# Designing a minibinder against a bacterial DUF2769 protein

Exposed methionines and aromatic rings offer a binder something to bury, but when they lie among charged side chains, covering them risks cutting those charges off from water. That is the problem posed by this site on a bacterial DUF2769 domain-containing protein, approached here with an 85-residue helical minibinder. All structures are computer models, and all effects on binding are predicted from them rather than measured.

Target sequence: MNQTTDVKVPFTRPNAKKCICWKCPVQADSECIEKNAEKMGEVMTTNFFEPDIIPGLYCSSGVAFCKDIDTSRPCICPECPVFIEYGLEKCHPTHHYCKNGRAICPF

Starting binder sequence: PIRGLPKPERRLIRAALHIGFFVYLDLLDVRRANGLTGGPAVLPEADRERVARRTVREMDPEASPRMFEALAREVRRVLEAPLAQ

The predicted pose of the binder on its target:
């Protein structure tokens, strides 16, 4: 059984900017996500860029910190520029990274 | 605080805060590229607006006028706020 030691999608500012999780129905009504957005506004001037602050790019960072998201809603990751650019359709999982964890790819 | 607003307004402000975070970082990059120090407010307003519009187009190509208005308020508020004391 193959084990991966590398993250396919690097957690970088360019990738986080391309990510569309911020408009995903899965997290649209989460109070936790709302508090994270307020936190982003609060720490904006500190140049602080970490997975615990940035809601999204879960294909890179793994399962979402916020647990009050509604994973029964449709996932929009297949439309995401990051998903397309990194060829994540050939990886696992292919949706709901916020629930299922980061993308793991054969190559 | 946004807790008392209808959900669509809350989602709009939340999106503006999210995008505004990256606008701020992009402004710092432009400020640094120009050899300046201090906060992004040292950049001329026209330059700040150009960077903000570029970042919005990158992150939300279908952004509505309401998104641009919300973003302008959130970024302006941060630029006018005192930094940590």
């Amino acid at each position: 059984m193959n084990q991966t030691t590398d993250v396919k999608v690097p957690f970088t500012r360019p990738n986080a900017k391309k990510c569309i999780c911020w408009k995903c129905p899965v997290q649209a009504d989460s109070e936790c996500i709302e508090k994270n957005a307020e936190k982003m506004g609060e720490v904006m001037t500190t140049n602080f860029f970490e997975p615990d602050i940035i809601p999204g790019l879960y294909c890179s960072s793994g399962v979402a910190f916020c647990k009050d998201i509604d994973t029964s809603r449709p996932c929009i990751c297949p439309e995401c520029p990051v998903f397309i650019e990194y060829g994540l359709e050939k990886c696992h999982p292919t949706h709901h990274y916020c629930k299922n964890g980061r993308a793991i790819c054969p190559f | 605080p946004i807790r008392g607003l209808p959900k669509p307004e809350r989602r709009l402000i939340r999106a503006a805060l999210h995008i505004g975070f990256f606008v701020y970082l992009d402004l710092l990059d432009v400020r640094r590229a120009n050899g300046l120090t201090g906060g992004p407010a040292v950049l001329p307003e026209a330059d700040r607006e150009r960077v903000a519009r570029r970042t919005v187009r990158e992150m939300d190509p279908e952004a509505s006028p309401r998104m641009f208005e919300a973003l302008a308020r959130e970024v302006r508020r941060v630029l006018e706020a005192p930094l940590a004391q």

Every mutation is in the binder. Each mutant is made from, and compared with, the best design so far, called the parent.

## Helix 1 and the helices around it

Is L17A with F21V and E58I expected to increase affinity for the target? No; a large decrease is expected, and no reliable complex emerges. In helix 1 of the parent, Leu17 rests on the target's Ala37 and Glu38, and Phe21 on its Met40, Met44 and Ile54. Glu58, in helix 2, pairs with target Lys17. Shrinking the hydrophobic side chains may leave a cavity, but the mutations cannot be judged separately.

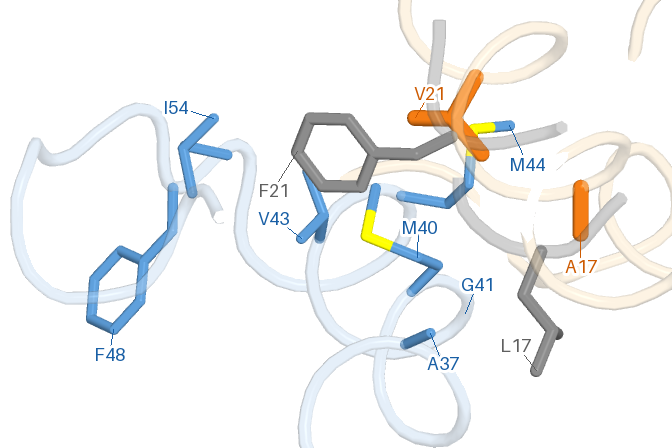
F21V and L17A near target Ala37, Met40, Met44 and Ile54, with old side chains gray, new ones orange and target residues blue. Each close-up shows one of several predicted models, with close polar atoms joined by dashes; only those that persist from model to model count as bonds in the text.

True or false: P65E makes the design a weaker binder. False; its predicted binding barely shifts. Position 65, in helix 3, makes no lasting target contact as either proline or glutamate. Elsewhere, binder Arg11 comes close to the like-charged target Arg73, at no evident cost. The parent is kept.

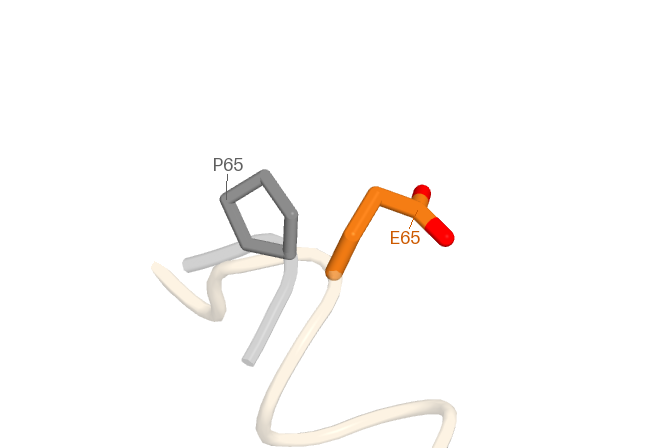
P65E, with no target residue close enough to be drawn.

Is binding enhanced by the mutant combining A15V, F22T and L25Y? No, it is predicted to be greatly diminished, with no dependable binding mode. In the parent's helix 1, Ala15 meets target Trp22, Leu25 lies on target Arg13 and Asn47, and Phe22 nestles among target Arg13, Ala16, Lys17, Phe49 and Ile54. Threonine could hardly fill that ring's space, though crowding from either of the other mutations may also contribute.

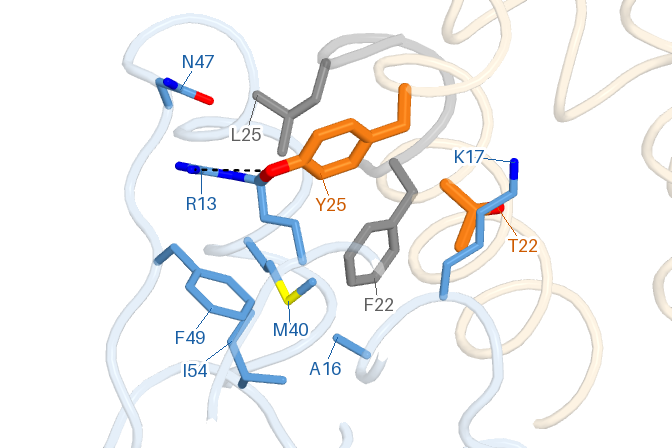
F22T and L25Y beside target Arg13, Ala16, Lys17, Asn47, Phe49 and Ile54.

Are K7Y, E58D and L83S together expected to increase affinity? No; little change is expected, and the parent stays. In helix 1, Tyr7 hydrogen-bonds to target Asp29, which Lys7 only grazed, while binder Arg11 loses its salt bridge to that aspartate. The shorter Asp58 gives up target Lys17, Ser83 in helix 3 leaves target Thr45, and binder His18 picks up target Pro55. These gains and losses may cancel, or may each be small.

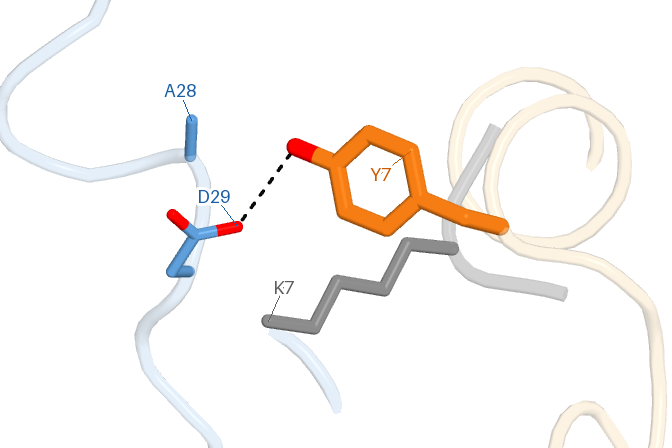
K7Y next to target Ala28 and Asp29.

True or false: E58R with M67I weakens binding. False; predicted binding is about the same, so neither is adopted. Arg58 replaces a salt bridge to target Lys17 with a like-charge encounter, and position 67, in helix 3, stays out of contact. Binder Lys7 gains a salt bridge to target Asp29, while binder Arg14 loses packing on target Ala28 and Ile33. Tolerating a charge reversal suggests that the Glu58 bridge is dispensable.

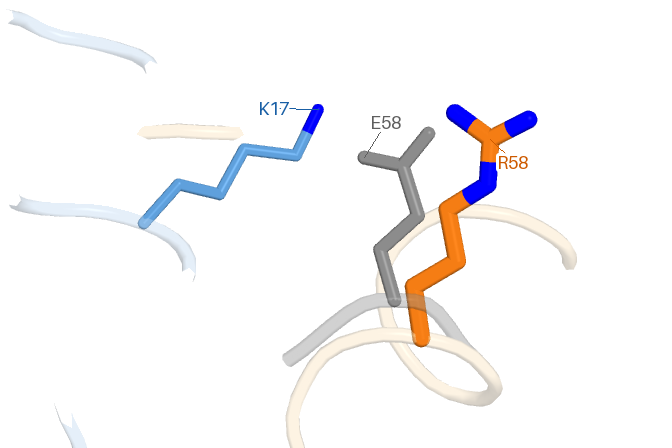
E58R alongside target Lys17.

Does the F21M and E58H mutant bind better? No, binding is predicted to be far poorer, and the model finds no convincing complex. Methionine is hydrophobic but lacks the flat, rigid face that Phe21 presents to target Met40, Met44 and Ile54. Histidine also replaces the acid that pairs with target Lys17. Both mutants that alter Phe21 also alter Glu58, so the ring's importance remains an inference.

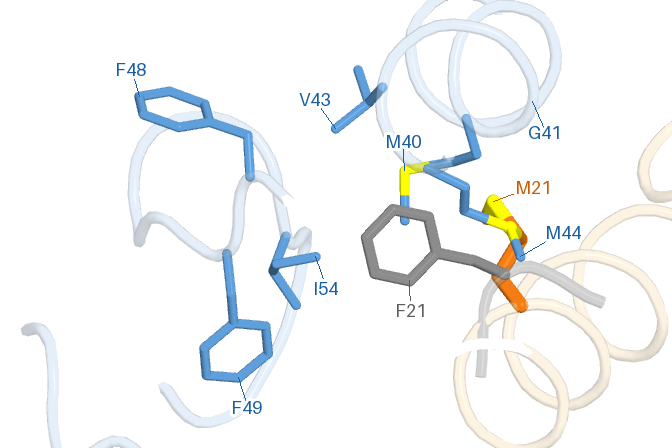
F21M among target Met40, Met44, Phe49 and Ile54.

Is the combination of I19L, F22Y and L83R expected to raise affinity? No; essentially no change is expected, and the parent is retained. Leu19, in helix 1, packs against target Trp22 as isoleucine did. Tyr22 keeps the ring's contacts with target Arg13, Ala16, Lys17 and Phe49, though not Ile54. Arg83 lets go of target Thr45, as serine did. Conservative replacements seem acceptable at 19 and 22, and Leu83 appears to contribute little.

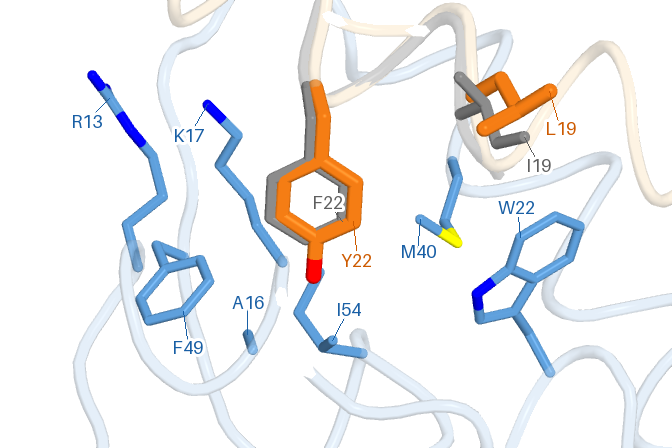
F22Y and I19L near target Arg13, Ala16, Lys17, Trp22 and Phe49.

## The target's Met44 patch and the charged rim

True or false: Y24F makes the design a weaker binder. False; it is predicted to bind more strongly, and becomes the parent. Phe24, in helix 1, lies on target Met44 and Thr45 just as tyrosine did. Binder Pro82 now packs on the same patch, and binder Leu25 gains a backbone hydrogen bond with target Arg13. Removing the hydroxyl may let the end of helix 3 settle closer in this setting.

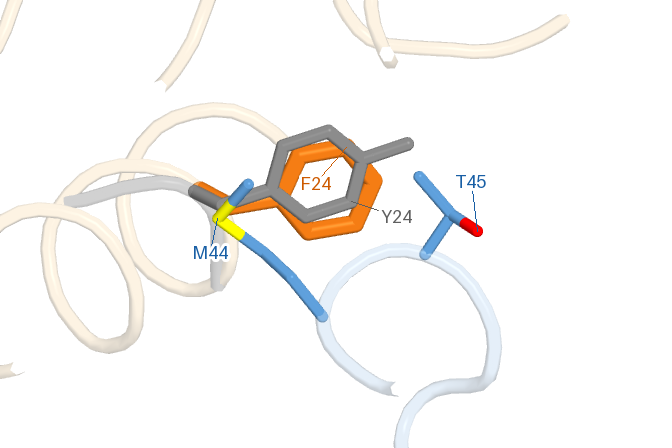
Y24F against target Met44 and Thr45.

Is binding enhanced by R3K with L79R? No, a steep decline is predicted, with no trustworthy placement of the binder. Arg3, in the N-terminal loop, sits near the like-charged target Lys35, and lysine preserves that charge. Leu79, in helix 3, only brushes target Met44. These sparse contacts do not explain the result, although a charge at 79 might disturb the binder's own packing.

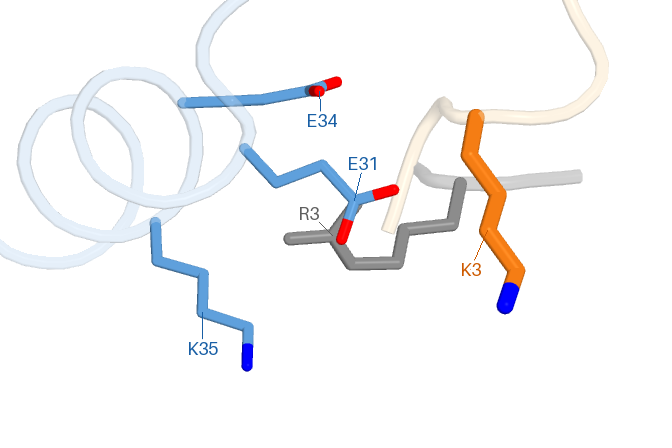
R3K near target Glu31, Glu34 and Lys35.

Is P82R expected to increase affinity? No; a large decrease is expected, and no well-defined complex forms in the model. The parent's Pro82, near the end of helix 3, packs on target Met44 and Thr45. A long, flexible, charged side chain may be unable to replace that compact contact with the rest of the interface as it stands.

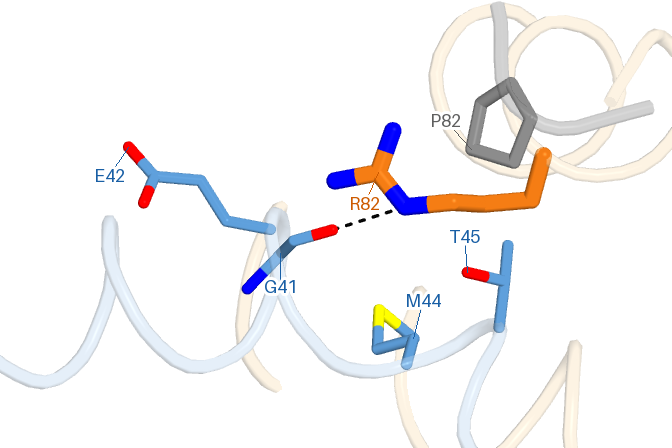
P82R beside target Gly41, Glu42, Met44 and Thr45.

True or false: E58Y weakens binding. True; predicted binding becomes much weaker, with no reliable docking. The salt bridge to target Lys17 cannot form, but it was also absent in the tolerated mutants carrying aspartate or arginine. Tyrosine's bulky, uncharged ring is the likelier difficulty. If so, isoleucine and histidine at 58 may share the blame for the earlier losses involving Phe21.

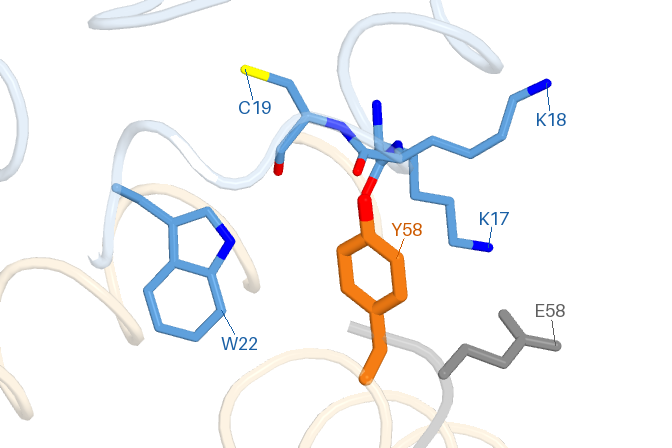
E58Y laid onto the parent's pose, near target Lys17, Lys18, Cys19 and Trp22.

Does the mutant carrying R3Q, L17V and P82R bind better? Yes, binding is predicted to be enhanced, and all three mutations pass into the new parent. Gln3 ends the like-charge approach to target Lys35. Val17 packs on target Met40, where leucine lay on Ala37 and Glu38. Arg82 rests on target Gly41 and Met44 and hydrogen-bonds to the Gly41 backbone. Binder Ile2 and Arg14 lose their packing on target Glu34.

Since P82R alone fares so badly, its effect evidently depends on its companions. The smaller Val17 may let the binder sit in a way that suits arginine, but no mutant isolates this.

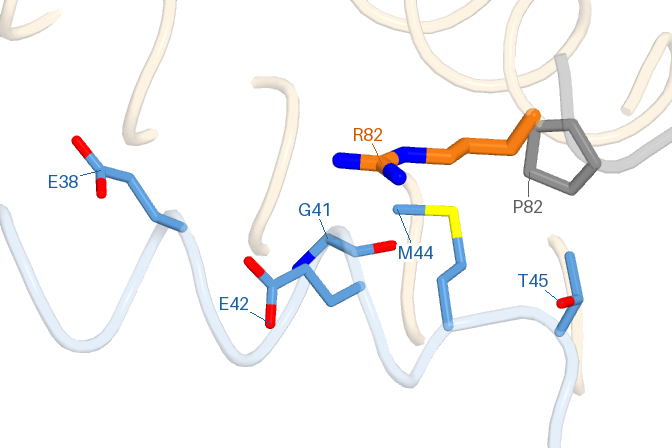
P82R, in the triple mutant, near target Glu38, Gly41, Glu42, Met44 and Thr45.

Is Q3R with R31V expected to increase affinity? Yes, an increase is expected, and this mutant takes over as parent. The restored Arg3 now forms a salt bridge with target Glu31, whereas glutamine had no steady partner. Binder position 31, in helix 1, stays clear of the target before and after. The bridge is the visible gain, though Val31 could help indirectly. Losing Arg3 was thus probably not the key to the preceding improvement.

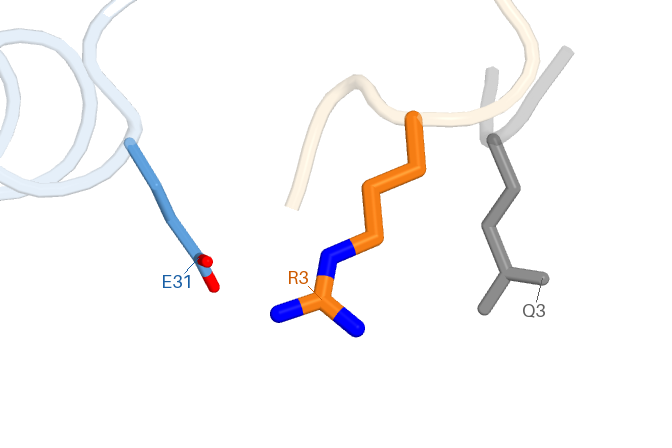
Q3R beside target Glu31.

## Along the binding face of helix 1

True or false: L25P makes the design a weaker binder. True; it is predicted to be far weaker. Leu25 lies against target Arg13 and Asn47, and proline holds neither. The binder shifts: its Val17, His18 and Phe21 lose target Met40, Pro55 and Phe49, respectively, while its Met59 reaches target Trp22. Proline lacks the backbone NH needed within a helix, so distortion probably spreads the damage.

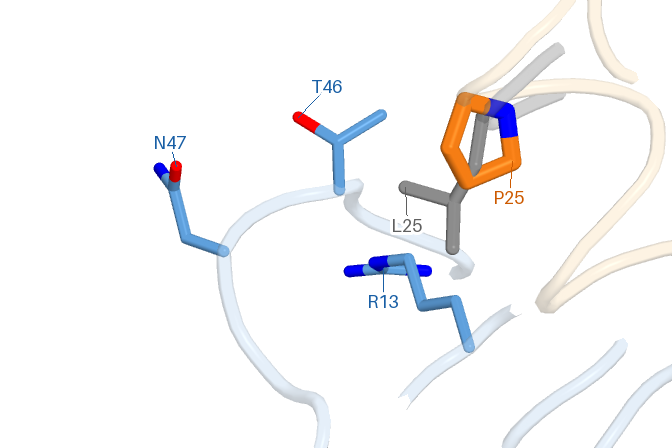
L25P near target Arg13, Thr46 and Asn47.

Is binding enhanced by F24Y? No, it is predicted to be essentially unaltered, so Phe24 stays. Tyrosine keeps the packing on target Met44 and Thr45 and adds a hydrogen bond to the Thr45 backbone, which may just repay the cost of taking its hydroxyl out of water. Phenylalanine's earlier advantage seems to depend on the surroundings, which now include Arg82 instead of proline.

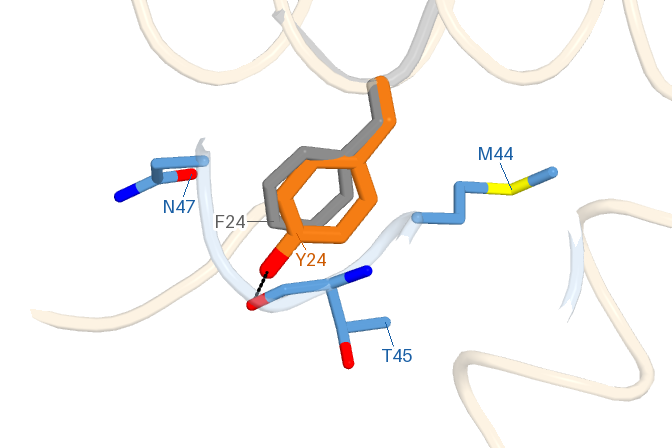
F24Y beside target Met44, Thr45 and Asn47.

Is D26N expected to increase affinity? No; a large decrease is expected, and the model cannot place the binder with confidence. Asp26 forms salt bridges with target Arg13 and Lys17. Asparagine is nearly the same size and can still hydrogen-bond, so the missing negative charge is the likely cause.

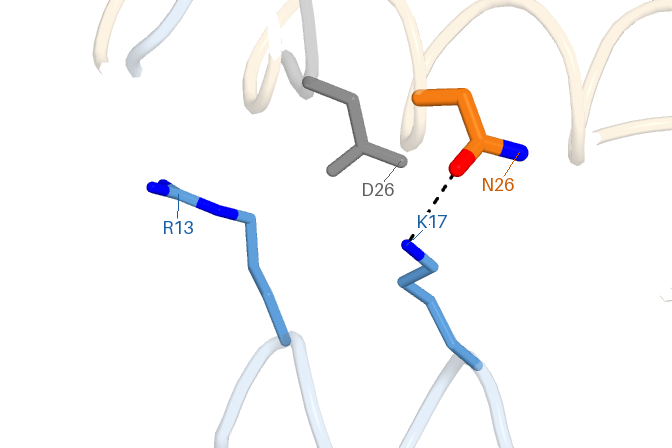
D26N with target Arg13 and Lys17.

True or false: A15S weakens binding. False; predicted binding hardly moves, and the parent is kept. Serine sits against target Trp22 as alanine does. It adds little bulk, so this spot apparently accepts some polarity in a small side chain.

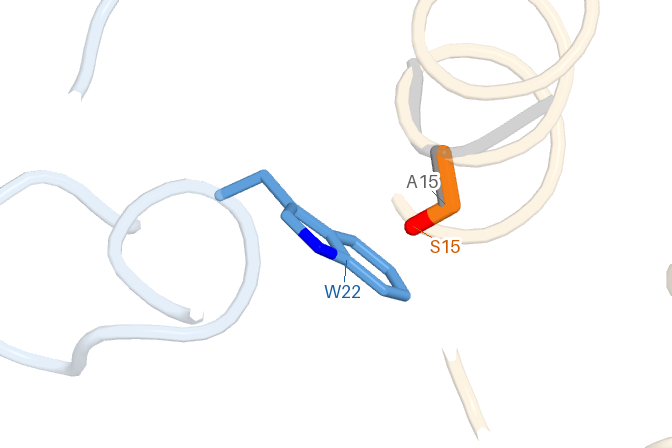
A15S against target Trp22.

Does combining F22W, F24L and R32N enhance binding? No, it is predicted to be diminished, and the mutant is set aside. Trp22 in the binder retains the contacts of Phe22, but Leu24 keeps only target Met44 and loses Thr45. Asn32 drops a glancing contact with target Asn47. Binder Val17 slides from target Met40 to Ala37, His18 leaves target Pro55, and Lys7 loses its bridge to target Asp29. A larger ring at 22, a missing ring at 24, or both may unsettle the helix.

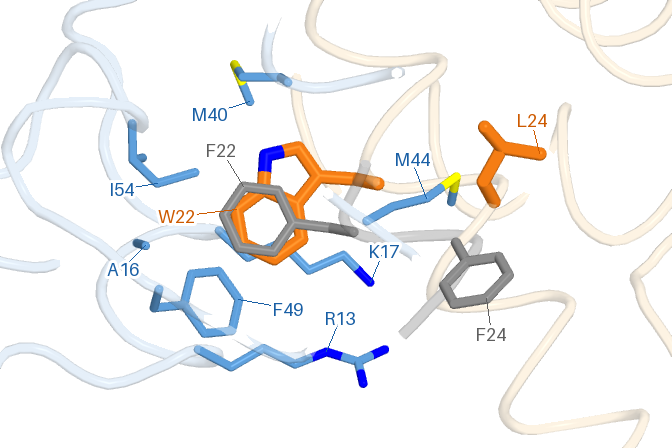
F22W and F24L near target Arg13, Ala16, Lys17, Met40, Met44 and Phe49.

## What this target wants

The best design carries L17V, Y24F, R31V and P82R, with Arg3 restored. Its modelled interface is a confident one, and it is predicted to bind far better than the start.

Final binder sequence: PIRGLPKPERRLIRAAVHIGFFVFLDLLDVVRANGLTGGPAVLPEADRERVARRTVREMDPEASPRMFEALAREVRRVLEARLAQ

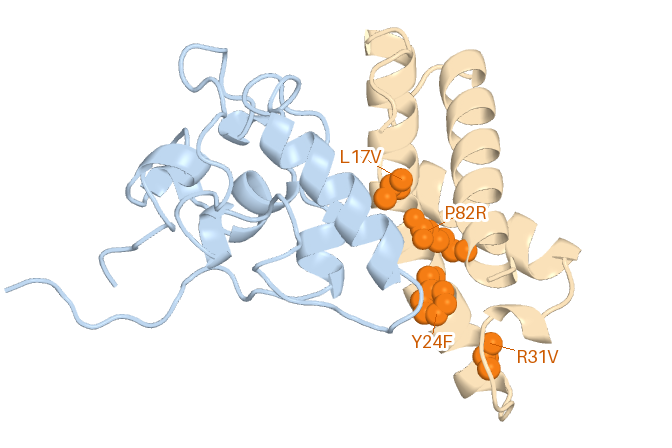
The final complex, with the target pale blue, the binder pale orange and side chains that differ from the start as orange spheres.

The predictions favor a hydrophobic face on helix 1. Phe21 covers target Met40, Met44, Phe49 and Ile54, with Val17 also on Met40. Phenylalanine or tyrosine suits position 22, against target Arg13, Ala16, Lys17 and Phe49, and position 24, against target Met44 and Thr45. Leu25 covers target Arg13 and Asn47. Target Trp22 is met by a small residue at 15, His18, and isoleucine or leucine at 19.

Around this face, the predictions favor complementary charges, most clearly Asp26 opposite target Arg13 and Lys17. Binder Asp29 also pairs with that arginine, while binder Arg3, Lys7, Arg11 and Arg14 address the acidic stretch containing target Glu31, Asp29 and Glu34. Arg82 reaches the target's Gly41 backbone, but is favored only in designs that also carry Val17.

The models argue against neutralizing Asp26, putting proline at 25 or placing tyrosine at 58. Less certainly, because the evidence comes from combined mutations, they discourage giving up the rings at 21, 22 and 24 or adding a charge at 79.